The target surface covered by the binder centres on an exposed tryptophan and tyrosine on a helix. Beside them lies a loop containing serine, phenylalanine, proline and glycine, and around the rim sit basic side chains and the edge of a β-strand. The surface is therefore greasy and aromatic at its middle and largely positively charged at its margins. It belongs to the 19 kDa protein of the archaeal signal recognition particle (Euryarchaeota), possibly a single domain of it. The binder was an 80-residue helical minibinder whose third and fourth helices faced the target. All structures and all changes in binding described here were computed, not measured.

Target sequence: MKTIIWPVYIDSKKSRKEGRKIPKKEAVSSPSLSDISRAARKLNLSPKTENNKSFPGSWYDNSGRVIVERGEISKREILLKISNMIKGTRS
Starting binder sequence: QEMSEKEIEELFKKAGLTKYLPEMKKALETASEEGKELLYKFLNAVKDHVDEDPNDYKQYLRGFNVAMAAVKKVEAALAQ

Co-folded model of the target and the binder:
């Protein structure tokens, strides 16, 4: 089962109105596509990066996105795992 | 990428933006080529996401409002 990971979903500098989907304290500041992809690979989610896609709520940012294979894991849990992995790498 | 009127209607229905469809149609009819480019950037962003998350209505509406404001600014600048 594939799901889209937009950087805004886990960005601590973005509000929930702007698209953040996890609590700010669980999020990470300014995650890059590289950060997300590397985290997804470490979690065995078979990531694919699409640099030329834009999030509808902020289409002007041209953020890109990462597609993952989440299997049975919920979308919310995947976001929390990716964010936590990025935090661990940055420590 | 440009979209037909029919494709835009279907897209707005999927995104929950049906009541804003007349405003989008009017904008596309009256905008300059620069304005249309902005409108299609928004439309393609919705197209690429709506099948994955049709219930992300607040983000589609946020993007729509930003697109309308951006086109208005562009058209005002070109009129000078």

Each mutant was compared with the parent sequence, the best design up to that point. Mutations were carried forward only when predicted binding improved.

### K41L/A45I/D53E

In the parent sequence, Lys41 and Ala45 on the binder's third helix lay against the target's Trp59 and Ser54, respectively. Asp53, in the following loop, only grazed Tyr9 and Lys21. Once K41L/A45I/D53E was made, the interaction was predicted to be severely undermined, and the parent sequence was kept. Leu41 still met Trp59, Ile45 reached Ser54, Pro56 and Trp59, and Glu53 formed a salt bridge with Lys75, but the binder's Leu38 lost Trp59. The bulkier Ile45 may have disturbed the packing, although the three mutations cannot be separated.

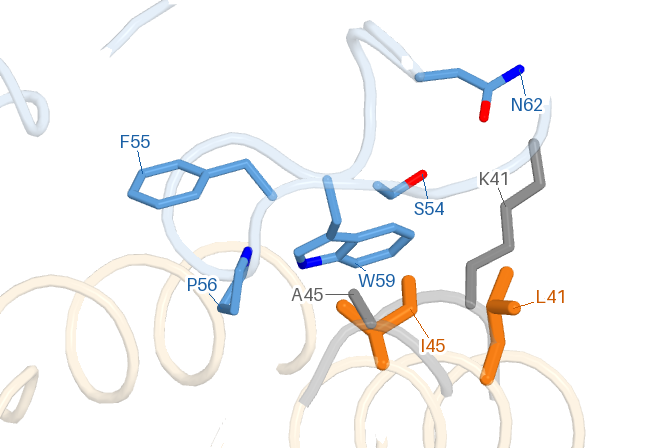
Close-up of K41L and A45I near the target's Ser54, Phe55, Pro56, Trp59 and Asn62, with old side chains in gray, new ones in orange and target residues in blue. The close-ups each come from a single predicted structure, whose polar contacts are dashed; the description keeps to bonds found in a majority of the models.

### K41W/F42Y

Lys41 and its neighbour Phe42 both packed against the target's Trp59. The K41W/F42Y mutant was predicted to bind the target more tightly than the parent sequence, and it became the new parent. Trp41 hydrogen-bonded to Ser54 and packed on Trp59, Tyr60 and Asn62, while Tyr42 kept its contact with Trp59. The large aromatic side chain at position 41 probably suited this aromatic patch, but the mutations were not tested apart.

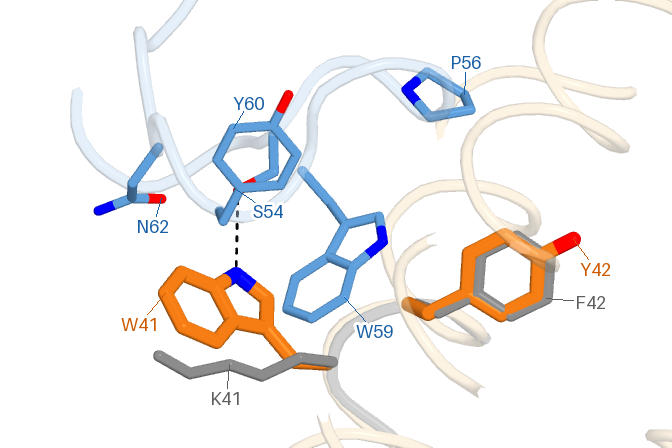
Close-up of K41W and F42Y near the target's Ser54, Pro56, Trp59, Tyr60 and Asn62.

### A67V

Ala67, on the binder's fourth helix, packed against the target's Trp59. For A67V, the predicted direction of change in binding was neither upward nor downward, so alanine was retained. Val67 made the same contact with Trp59. One slightly larger aliphatic side chain was apparently tolerated here without adding anything useful.

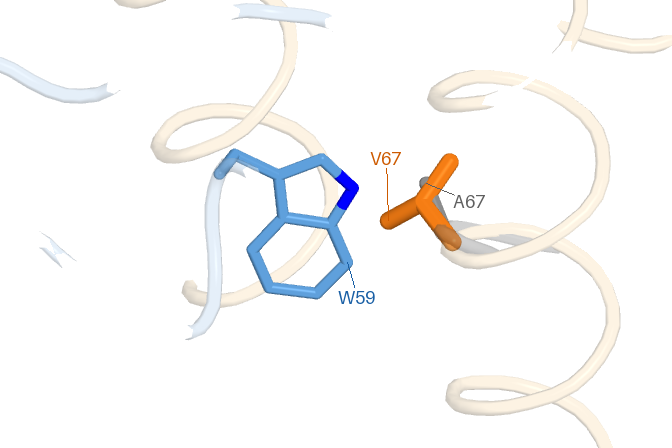
Close-up of A67V near the target's Trp59.

### Y42I

Tyr42 packed on the target's Trp59 from the third helix. Once Y42I was made, the interaction was predicted to be undermined, and tyrosine stayed. Ile42 touched both Pro56 and Trp59, and the binder's Arg62 gained hydrogen bonds to Tyr60 and the backbone of Gly57. However, His49 lost its hydrogen bond to Trp6, and Glu52 lost its bond to Thr3. The loss of an aromatic ring against Trp59 may have outweighed the added contacts.

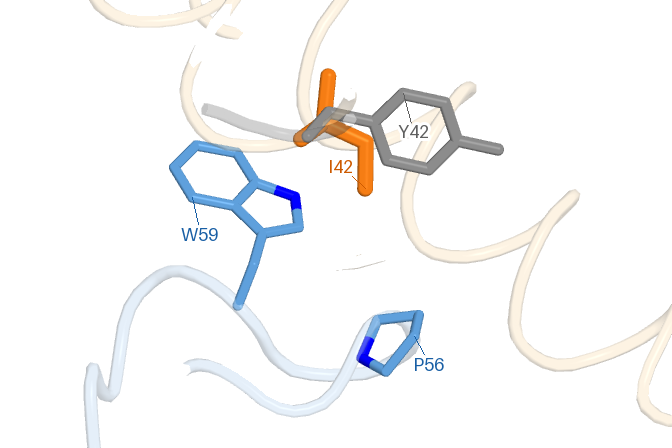
Close-up of Y42I near the target's Pro56 and Trp59.

### Y42D

The same tyrosine, still packed on the target's Trp59, was next replaced by a short acidic residue. The Y42D mutant was predicted to bind far less tightly than the parent sequence, which remained in place. The model gave no reliable placement of the mutant on the target, so its contacts could not be read. A negative charge was probably a poor replacement for an aromatic side chain against tryptophan.

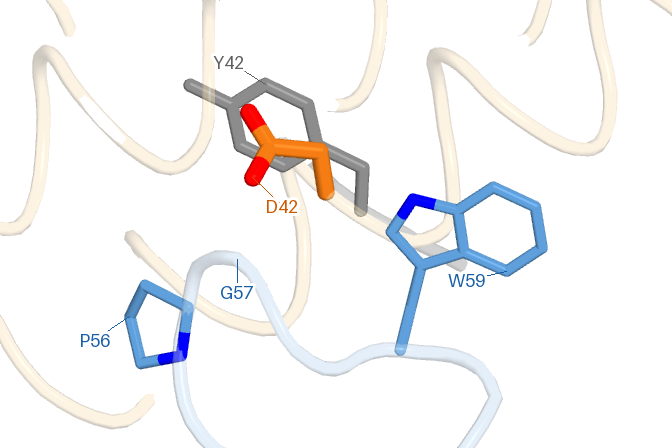
Close-up of Y42D near the target's Pro56, Gly57 and Trp59.

### W41K/P54S

Trp41 hydrogen-bonded to the target's Ser54 and packed on Trp59, Tyr60 and Asn62. Pro54, in the binder's loop, had no lasting contact with the target. For W41K/P54S, the predicted direction of binding was downward, and neither mutation was kept. Lys41 retained only Trp59, and Ser54 of the binder remained without a steady partner. Ala45 gained Trp59, but Arg62 lost its salt bridge with Glu18. The smaller contact area of Lys41 was a likely contributor, though P54S was not tested alone.

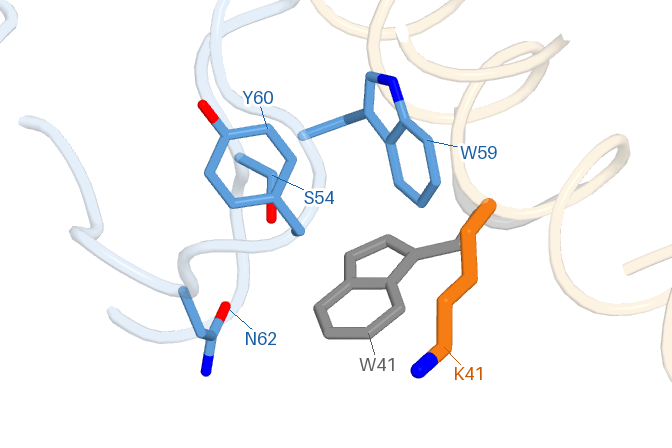
Close-up of W41K near the target's Ser54, Trp59, Tyr60 and Asn62.

### D53N/Y60P/R62Q

In the parent sequence, the loop residue Asp53 formed a salt bridge with the target's Lys21. On the fourth helix, Tyr60 packed on Pro56, and Arg62 packed on Glu18 and Gly57 while pairing with Glu18 through charge. Once D53N/Y60P/R62Q was made, the interaction was predicted to be undermined, and the parent sequence stood. The binder settled in a different pose: Asn53 and Pro60 had no steady contacts, and Gln62 only skimmed Trp59. Proline tends to disrupt helices, which may have contributed to the shift.

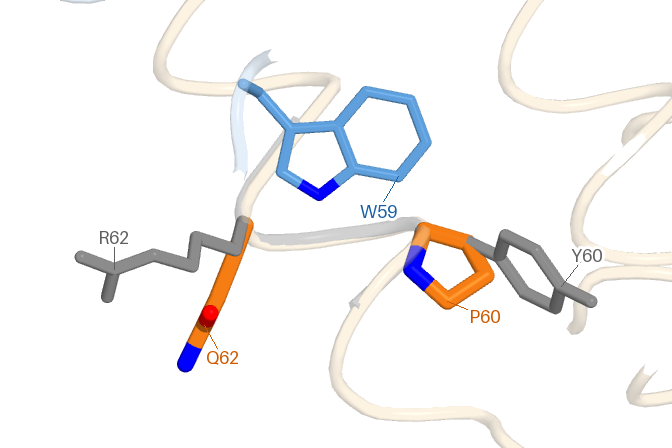
Close-up of Y60P and R62Q near the target's Trp59, with the old binder laid onto the new pose.

### E52K/A70M

Glu52, on the third helix, hydrogen-bonded to the target's Thr3, packed on Ile4 and formed a salt bridge with Lys75. Ala70, on the fourth helix, made only marginal contact with Trp59. The E52K/A70M mutant was predicted to bind less tightly than the parent sequence and was set aside. Met70 packed on Trp59 and Tyr60, but Lys52 kept only Ile4 and brought its positive charge close to Arg65. Reversing the charge at position 52 on this basic edge probably cost more than Met70 gained.

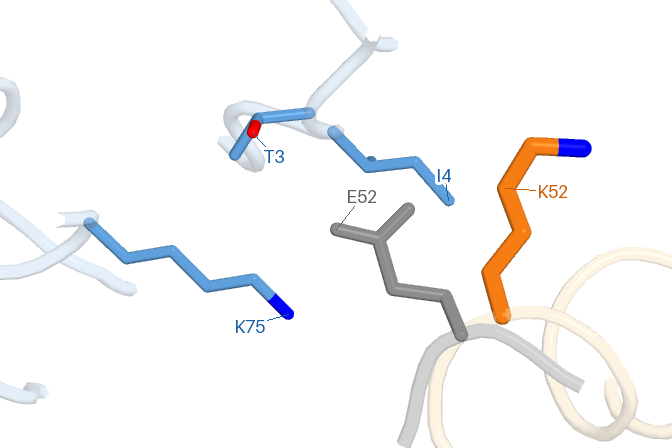
Close-up of E52K near the target's Thr3, Ile4 and Lys75.

### Y60L/A67V

Tyr60 packed on the target's Pro56, and Ala67 packed on Trp59. For Y60L/A67V, the predicted direction of binding was sharply downward, so both original residues remained. Leu60 and Val67 preserved those contacts, while Ala45 gained Pro56, His49 gained Phe55, and Arg62 hydrogen-bonded to the backbone of Gly57. His49 nevertheless lost Trp6 altogether, and Glu52 lost its hydrogen bond to Thr3. Because A67V alone had been neutral, the loss of the tyrosine's aromatic, polar side chain was the likelier cause.

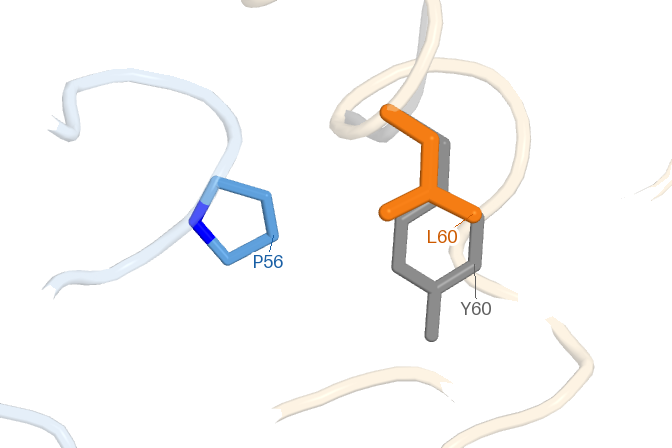
Close-up of Y60L near the target's Pro56.

### L38Y/Y42R/E52I

All three positions were on the third helix. Leu38 and Tyr42 packed on the target's Trp59, while Glu52 contacted Thr3, Ile4 and Lys75. Once L38Y/Y42R/E52I was made, the interaction was predicted to be severely undermined, and the parent sequence was unchanged. No dependable placement emerged, leaving the new contacts unknown. Losing the negative charge opposite Lys75 may have contributed, but the combination did not isolate any one mutation.

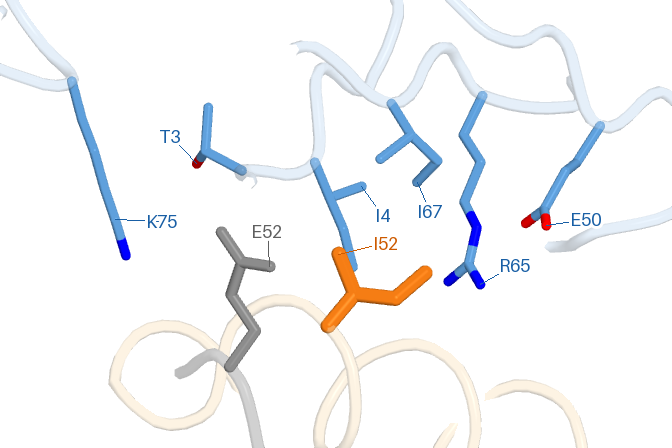
Close-up of E52I near the target's Thr3, Ile4, Glu50, Arg65, Ile67 and Lys75, with the mutant laid onto the earlier design's pose.

### D53F/R62Y

Asp53 paired with the target's Lys21, and Arg62 packed on Gly57 and Glu18 with a salt bridge to the latter. The D53F/R62Y mutant was predicted to bind much less tightly than the parent sequence and was not adopted. Phe53 barely met Tyr9 and Lys75, whereas Tyr62 packed on Lys17, Glu18 and Gly57. Hydrogen bonds from His49 to Trp6, Glu52 to Thr3 and Gln59 to the backbone of Lys17 disappeared, although His49 gained Phe55. The missing positive charge beside Glu18 probably contributed.

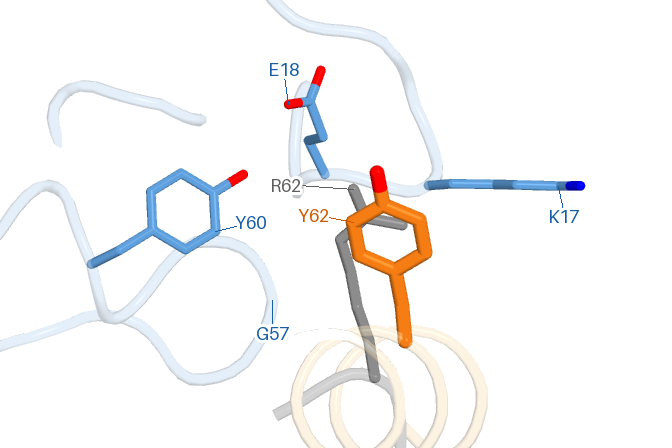
Close-up of R62Y near the target's Lys17, Glu18, Gly57 and Tyr60.

### V46L/D48T/A67M

Val46, on the third helix, barely met the target's Pro56. Asp48 packed on and formed a salt bridge with Lys53, and its backbone hydrogen-bonded to Arg65. Ala67 packed on Trp59. For V46L/D48T/A67M, the predicted direction of binding was steeply downward, and the parent sequence persisted. Leu46 and Met67 kept similar contacts, while Thr48 touched Trp6 and Lys53 without the salt bridge or the bond to Arg65. His49 lost Trp6, and Glu52 exchanged its bond to Thr3 for a salt bridge with Arg65. Uncharged threonine was probably a weaker partner for Lys53.

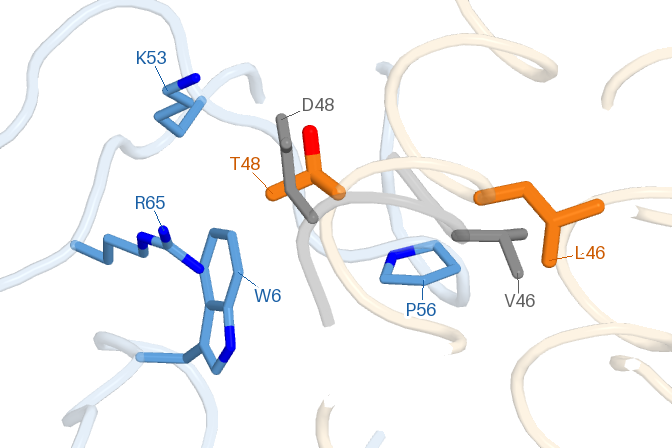
Close-up of V46L and D48T near the target's Trp6, Lys53, Pro56 and Arg65.

### Y42A/A67L

Tyr42 and Ala67 approached the target's Trp59 from the third and fourth helices. Once Y42A/A67L was made, the interaction was predicted to be severely undermined, and neither mutation was carried forward. Both new residues still touched Trp59, but the binder's Val66 lost it and Glu52 lost its hydrogen bond to Thr3. Alanine offered much less surface than tyrosine, a plausible part of the deficit, though A67L may also have mattered.

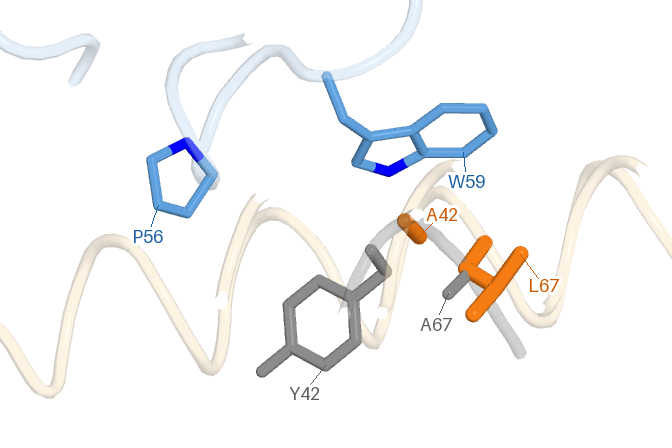
Close-up of Y42A and A67L near the target's Pro56 and Trp59.

### L38F/D48P

Leu38 packed on the target's Trp59. Further along the same helix, Asp48 formed a salt bridge with Lys53 and a backbone hydrogen bond to Arg65. The L38F/D48P mutant was predicted to bind far less tightly than the parent sequence, which was retained. It had no trustworthy pose from which to read contacts. Proline within the helix was a probable source of disruption, but the effect of L38F remained unresolved.

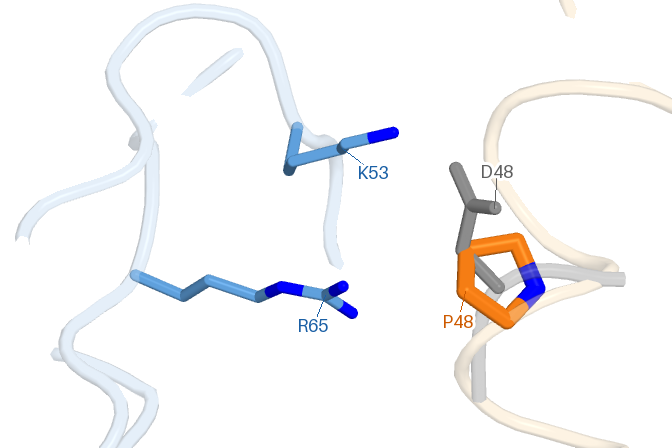
Close-up of D48P near the target's Lys53 and Arg65, with the mutant laid onto the earlier design's pose.

### H49Q

His49, on the third helix, hydrogen-bonded to the target's Trp6 and Tyr9 and packed on Trp6 and Pro56. For H49Q, the predicted direction of binding was upward, and glutamine entered the parent sequence. Gln49 kept a hydrogen bond to Trp6 and packed on Ile4 and Pro56. Elsewhere, Glu52 lost its hydrogen bond to Thr3 and Arg62 its salt bridge with Glu18. The listed contacts did not explain the gain.

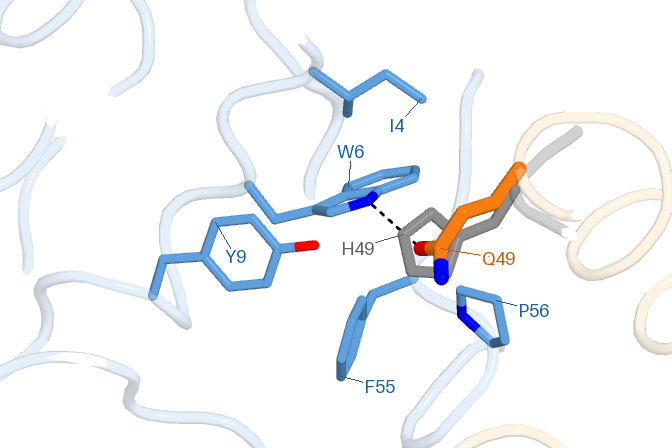
Close-up of H49Q near the target's Ile4, Trp6, Tyr9, Phe55 and Pro56.

### Q49N/D53M/N55E

Gln49 contacted the target's Ile4, Trp6 and Pro56. In the binder's loop, Asp53 now only brushed Tyr9 and Lys75, and Asn55 had no steady contact. Once Q49N/D53M/N55E was made, the interaction was predicted to be strengthened, and all three mutations were carried forward. Asn49 hydrogen-bonded to Trp6 and packed on Trp6 and Pro56; Met53 packed on Ile4, Tyr9 and Lys75; and Glu55 formed a salt bridge with Lys75. Glu52 also gained Thr3, and Asp56 of the binder gained Tyr9. The new opposite-charge pair with Lys75 probably helped, although credit could not be divided.

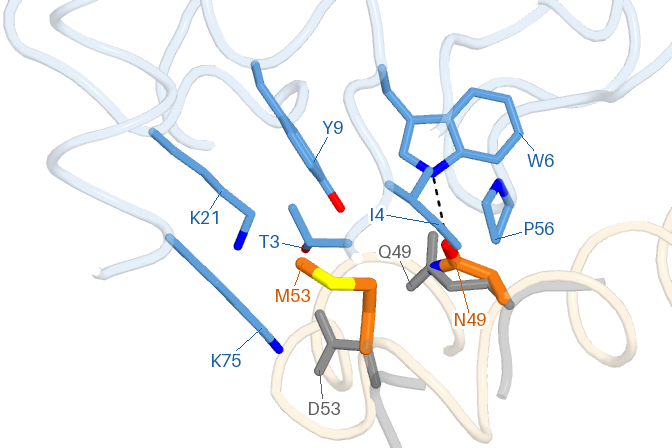
Close-up of Q49N and D53M near the target's Thr3, Ile4, Trp6, Tyr9, Lys21, Pro56 and Lys75.

### W41Y/V46M/V66E

Trp41 contacted the target's Ser54, Trp59, Tyr60 and Asn62. Val46 barely met Pro56, and Val66, on the fourth helix, packed on Trp59 and Tyr60. The W41Y/V46M/V66E mutant was predicted to bind much less tightly than the parent sequence and was rejected. Tyr41 retained only Trp59, Met46 had no steady contact, and Glu66 kept only Tyr60. Met53 gained Phe55 but lost Lys75, Glu55 lost its salt bridge with Lys75, and Asp56 its hydrogen bond to Tyr9. Placing a charge at position 66 on this aromatic patch was probably unfavourable.

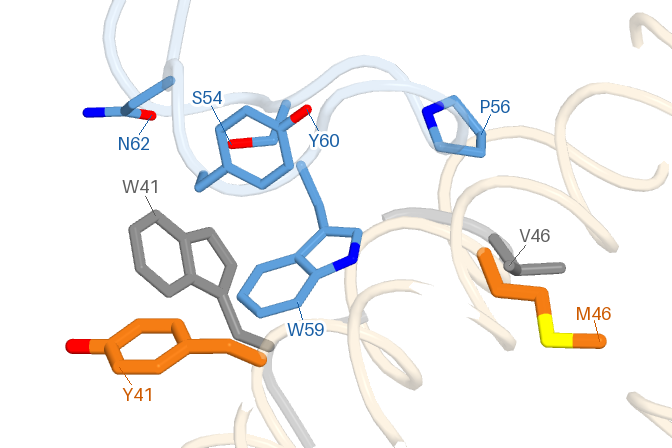
Close-up of W41Y and V46M near the target's Ser54, Pro56, Trp59, Tyr60 and Asn62.

### L38A/R62D

Leu38 packed on the target's Trp59, and Arg62 packed on Glu18 and Gly57. For L38A/R62D, the predicted direction of binding was strongly downward, and the parent sequence was left intact. Ala38 barely reached Trp59, and Asp62 only grazed Lys17 and Gly57. Glu55 also lost its salt bridge with Lys75, and Asp56 its packing on Tyr9. An acidic residue near Glu18 was probably unfavourable, but the shortened side chain at position 38 could not be excluded as a cause.

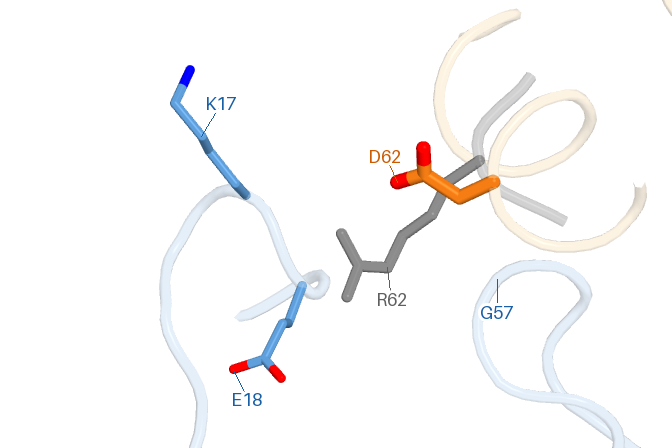
Close-up of R62D near the target's Lys17, Glu18 and Gly57.

### The final design and what the target favoured

The best design was the Q49N/D53M/N55E mutant, which differed from the starting binder by K41W, F42Y, H49N, D53M and N55E. It was predicted to bind far more tightly than the start.

Final binder sequence: QEMSEKEIEELFKKAGLTKYLPEMKKALETASEEGKELLYWYLNAVKDNVDEMPEDYKQYLRGFNVAMAAVKKVEAALAQ

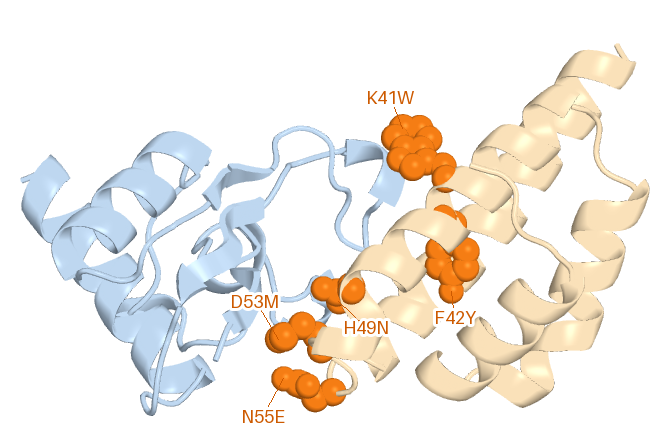
The whole final complex, with the target in pale blue, the binder in pale orange and the side chains that differ from the start as orange spheres.

The predictions favoured a hydrophobic and aromatic centre against the target's Trp59. Position 42 gave the clearest lesson: an aromatic residue was preferred, since isoleucine and aspartate each failed alone. Tryptophan was favoured at 41, leucine at 38 and valine at 66, though only from combined mutations. Position 67 accepted alanine or valine; larger residues there were never isolated.

At the rim, acidic residues at 48, 52 and 55 suited the target's Lys53 and Lys75, while arginine at 62 suited the area around Glu18. Tyrosine was favoured at 60, against Pro56. A neutral polar residue served best at 49, where glutamine improved on histidine by itself and asparagine succeeded in combination. Methionine at 53 appeared only in a favourable combination, so its own value remained uncertain.

The predictions advised against acidic side chains facing Trp59, positive charge at 52, negative charge at 62 and, more tentatively, proline within the two contacting helices. They also showed that keeping or adding individual contacts did not guarantee better predicted binding.